Biochemist: The target is a YdhG-like domain-containing protein from Actinomycetes: MAAKTQPTDVDPAAYCAGLPTARRREEGARLLALFGEATGAEAVIWGPSIVGYGEDPSPTPGGDTWPRVGFSPRKASISLYGLQGVPGAEEVLARLGKHRLGAGCVYVNGLADVDEEVLAALVALAWRHGEG

The starting design is a 73-residue minibinder: SSLSEEEKERLIRKMKFIFQVFFDDLMDKLEEAGDDLTKEELIQILLETLKNYEPEMMAFAQEFLKLMQQQQQ

How does it sit?

Structural biologist: All structures and binding effects here come from computation, not experiment. The binder's first helix lays F17, I18 and V21 against a patch formed by target I50, W66 and Y81, with polar contacts on either side. Its second helix reaches the target's N-terminal stretch and the loop around P59. Each round mutates the best binder so far, the parent.

Biochemist: Is Q20->L predicted to strengthen or weaken binding?

Structural biologist: Predicted to weaken it, so the parent stays. In the first helix, Q20 hydrogen-bonds to target Y107 and the backbone of A103 and G104. Leucine still packs there and reaches target W66, but cannot make those bonds, which probably explains the loss. The pose also shifts.

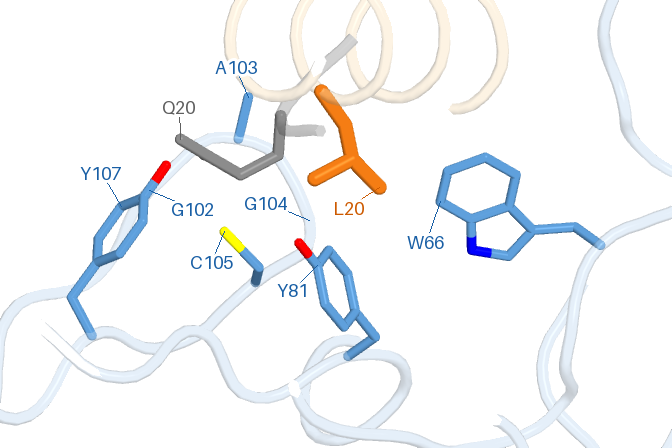
Q20->L near target Y81, G104 and Y107, with the old side chain gray, the new one orange and target residues blue. In every panel, a dashed line is a polar contact in that particular model; some don't hold up in repeat predictions, and the text doesn't count them.

Biochemist: Rate L11->P, K14->E and Q20->E together for affinity.

Structural biologist: Strongly negative in the prediction, with no reliable placement of the binder. Proline may disrupt the first helix, E14 would repel K14's salt-bridge partner, target D56, and E20 lacks glutamine's hydrogen-bond donor. Any of these could contribute.

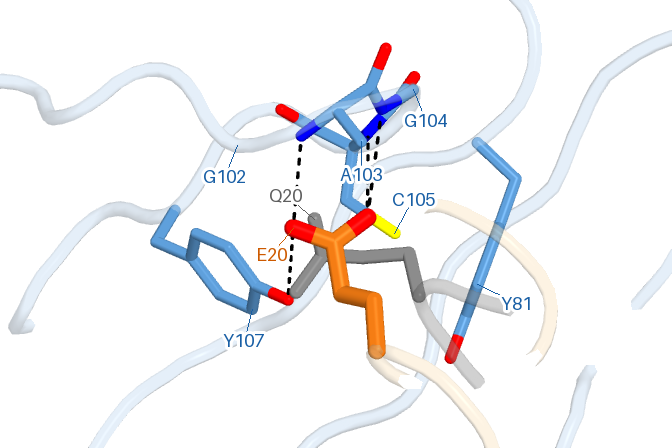
Q20->E near target A103, G104 and Y107.

Biochemist: Does D28->T make the association less stable?

Structural biologist: Yes, it is predicted to be far less stable, and the pose becomes uncertain. D28, further along the first helix, forms a salt bridge with target R74. Threonine is uncharged, so this lone mutation suggests that the charge pairing matters.

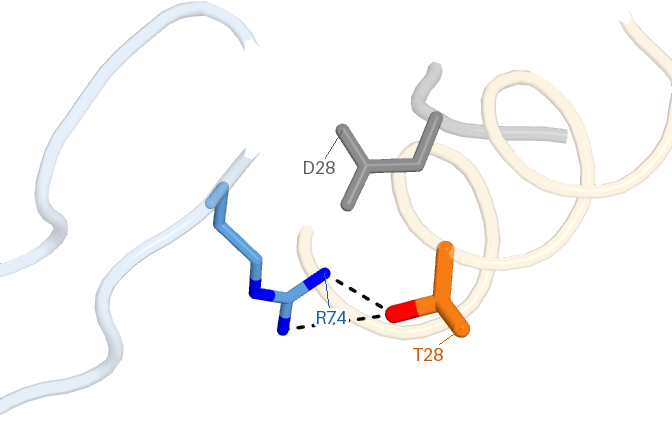
D28->T beside target R74.

Biochemist: Would K14->Q strengthen or weaken binding?

Structural biologist: It is predicted to strengthen it, and becomes the parent. Lysine's salt bridge to target D56 and hydrogen bond to the P67 backbone give way to hydrogen bonds with target S58 and the P57 backbone, while packing against W66 persists. A shorter, neutral amide seems to suit this loop.

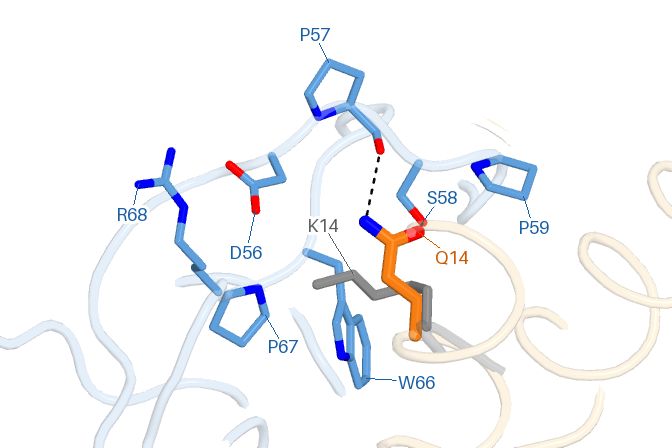
K14->Q among target D56, P57, S58 and W66.

Biochemist: How do N52->E and E63->A rate for affinity?

Structural biologist: Positive, most likely, and the predicted gain carries both forward. In the second helix, N52 merely rests against target K4, whereas glutamate forms a salt bridge with it. A63 keeps the contact with target P59 without placing a charge by its nonpolar ring. Either could help.

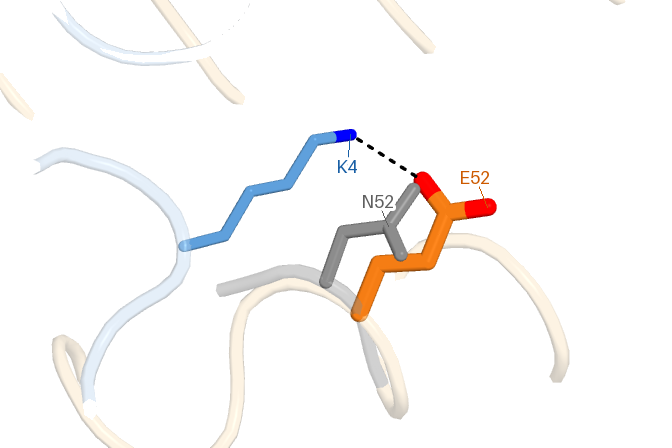
N52->E beside target K4.

Biochemist: Does F60->M destabilize the association?

Structural biologist: No, predicted stability is about the same, and the parent stays. F60, in the second helix, leans on target W66, while methionine finds no lasting partner. That contact appears dispensable, or is offset by small changes elsewhere.

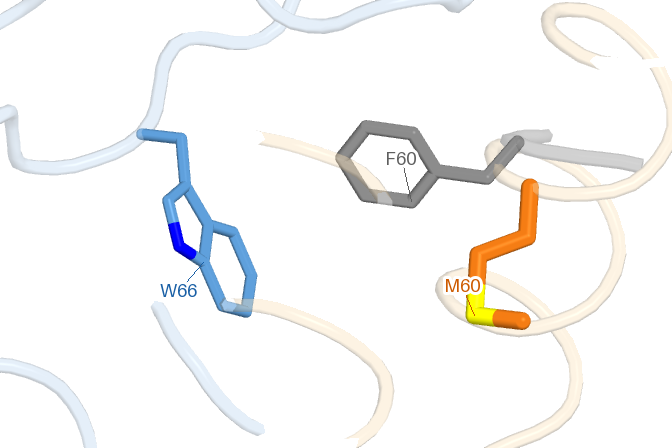
F60->M near target W66.

Biochemist: Do Q20->V, V21->M and D28->Q strengthen or weaken binding?

Structural biologist: They are predicted to weaken it greatly, leaving no dependable pose. Valine cannot make Q20's hydrogen bonds, glutamine lacks D28's charge for target R74, and methionine may crowd target I50 and Y81. Their separate effects are unknown.

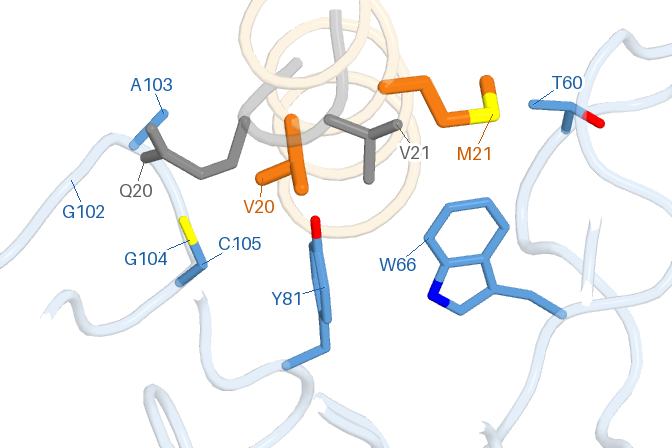
Q20->V and V21->M near target W66, Y81 and G104.

Biochemist: Rate D25->K with K66->Q.

Structural biologist: Negative for predicted affinity. In this parent, D25 on the first helix forms salt bridges with target K4 and R74. Lysine loses both and brings a like charge. Binder position 66 only grazes the target with either side chain, so D25->K is the likelier cause.

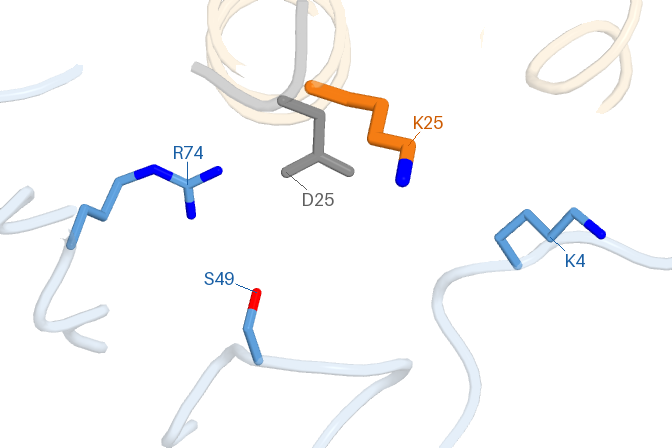
D25->K near target K4 and R74.

Biochemist: Do R10->F and F17->I make the association less stable?

Structural biologist: Yes, far less by prediction, and the binder's position is unresolved. R10 lies against target D56 and P57, and F17 against W66, P67 and Y81. Phenylalanine may suit that acidic spot poorly, and isoleucine may not fill the aromatic ring's space.

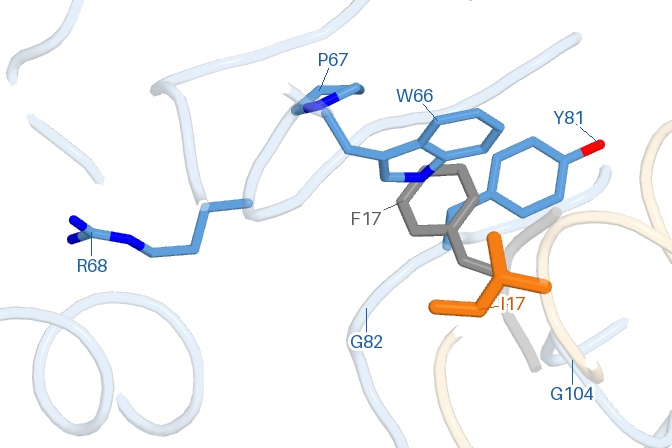
F17->I near target W66, P67 and Y81.

Biochemist: Which way do D24->Y and K66->E move binding?

Structural biologist: They are predicted to weaken it greatly. From the first helix, D24 hydrogen-bonds to the hydroxyls of target S79, Y81 and Y107. Tyrosine packs against target R74 and Y107 but loses that network, and binder D25 loses its bridge to R74. Binder K66 has little contact to lose, so D24->Y probably dominates.

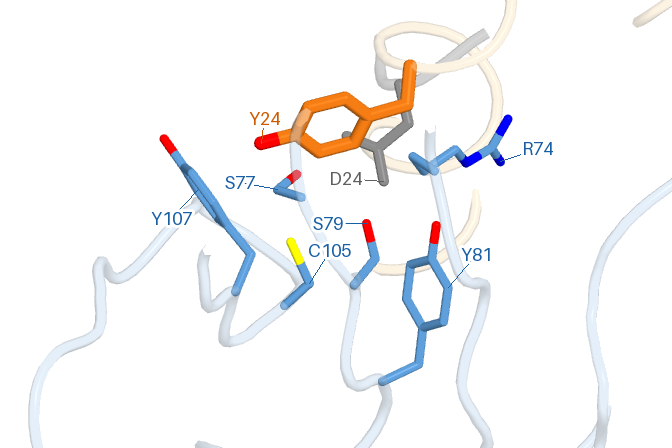
D24->Y among target R74, S79, Y81 and Y107.

Biochemist: What is the affinity rating for R13->F, F17->M and D28->R?

Structural biologist: Strongly negative as modelled, without a trustworthy pose. Phenylalanine cannot replace R13's hydrogen bond to the target G82 backbone, position 17 loses its ring, and R28 would face the like charge of target R74. Losing D28 was costly alone, but the others may contribute.

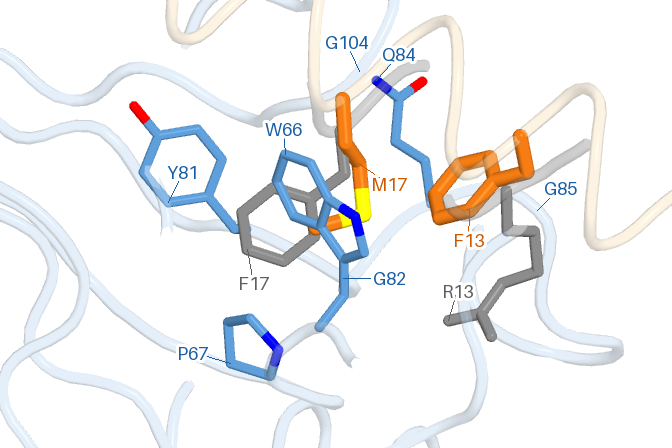
R13->F and F17->M near target W66, Y81 and G82.

Biochemist: Is the association less stable with F17->M and E56->Q?

Structural biologist: Yes, it is predicted to be less stable. M17 still packs against target W66 and Y81, trading P67 for I50. In the second helix, Q56 keeps E56's hydrogen bond to the target T5 backbone but loses those to the T5 side chain and K4 backbone. Either change could account for it.

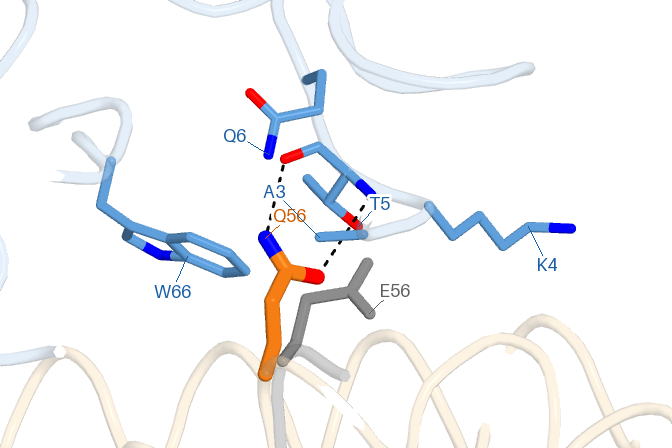
E56->Q beside target A3, K4, T5 and W66.

Biochemist: Do Q14->D, F17->E and E56->D strengthen or weaken binding?

Structural biologist: Predicted to weaken it, and the binder docks differently. Its D14 moves to target A103, its E17 pairs with target R100, and its D56 takes over the site among target R74, S79, Y81 and Y107. A charge replacing F17's ring may disfavor the original pose.

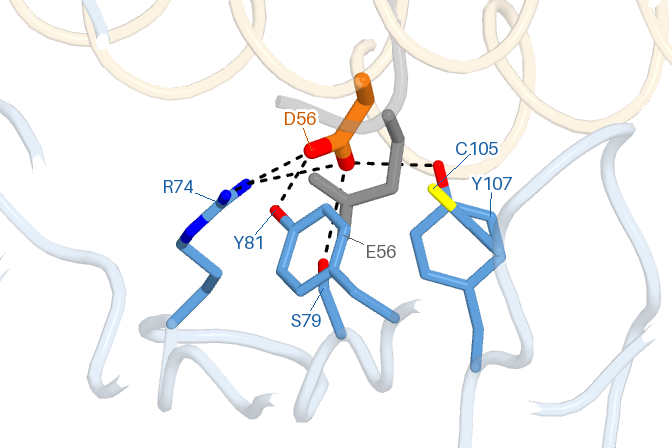
E56->D among target R74, S79, Y81 and Y107, with the old binder laid onto the new pose.

Biochemist: Rate L11->I, F23->P and F60->I.

Structural biologist: Strongly negative for predicted affinity, with no convincing pose. L11 touches target P59, F60 touches W66, and F23 only brushes Y107. Since losing F60's contact was tolerated earlier, I suspect proline distorts the first helix beside D24, though nothing isolates it.

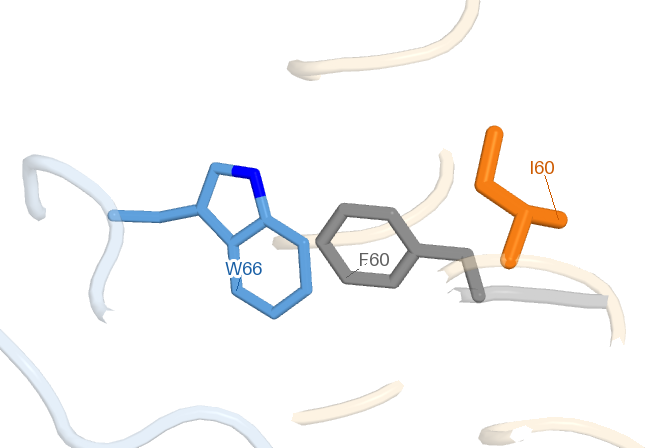
F60->I near target W66.

Biochemist: Do I18->F, V21->I and P55->V make the association less stable?

Structural biologist: No, it is predicted to become more stable, and all three enter the parent. F18 keeps the contact with target W66, while I21 adds W66 to its partners I50 and Y81. V55 lies against target M1, A2 and A3, as proline did. Fuller packing or a more regular second helix could explain the gain.

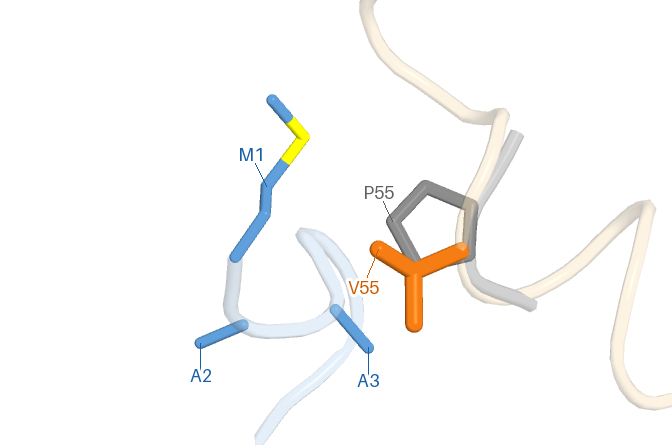
P55->V beside target M1, A2 and A3.

Biochemist: Do K16->N, F19->I and E31->I strengthen or weaken binding?

Structural biologist: Neither; predicted binding stays about the same, and the parent is kept. These first-helix positions are peripheral. N16 settles against target A103, position 19 has no stable contact either way, and position 31 still only skims target K75.

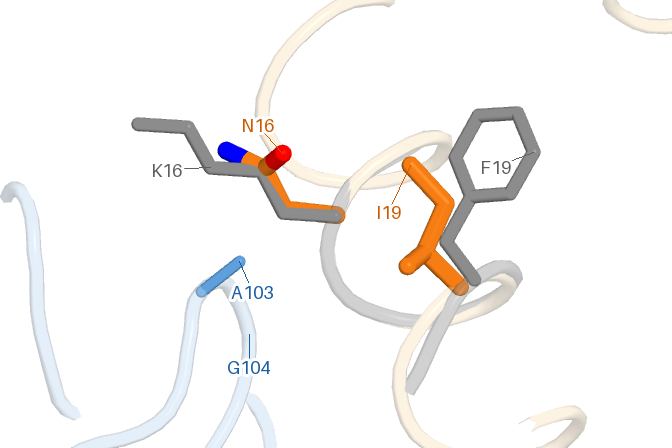
K16->N and F19->I near target A103 and G104.

Biochemist: Which design is best overall?

Structural biologist: The one carrying K14->Q, I18->F, V21->I, N52->E, P55->V and E63->A. It has a confidently modelled interface and is predicted to bind far better than the starting design: SSLSEEEKERLIRQMKFFFQIFFDDLMDKLEEAGDDLTKEELIQILLETLKEYEVEMMAFAQAFLKLMQQQQQ

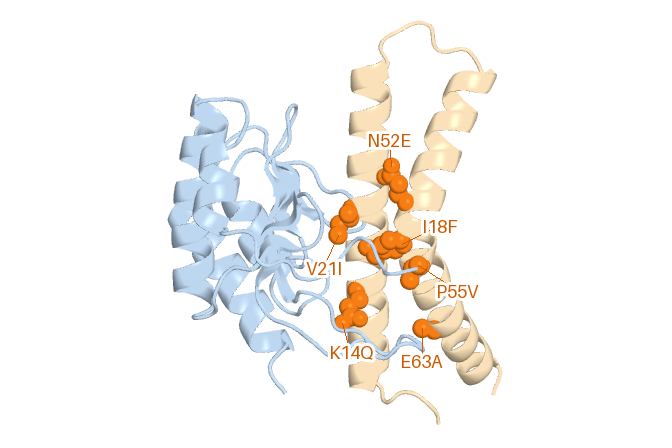
The whole final complex, with the target pale blue, the binder pale orange and side chains that differ from the start as orange spheres.

Biochemist: What does this target want from a binder?

Structural biologist: The predictions favor a hydrophobic center, with binder F17, F18 and I21 covering target I50, W66 and Y81. Around it, they favor glutamine at 14 for the target's P57 and S58, and at 20 for its A103, G104 and Y107. Binder D24 suits the target's cluster of hydroxyls, while acidic residues at 25, 28 and 52 meet target R74 and K4, and binder E56 holds the backbone at target K4 and T5.

The single mutations, at 14, 20 and 28, give the clearest support; the rest is inferred from combinations. The predictions argue against removing Q20's hydrogen bonding or D28's charge, and more tentatively against replacing F17 or D24, facing target R74 with positive charge, or putting proline in the first helix.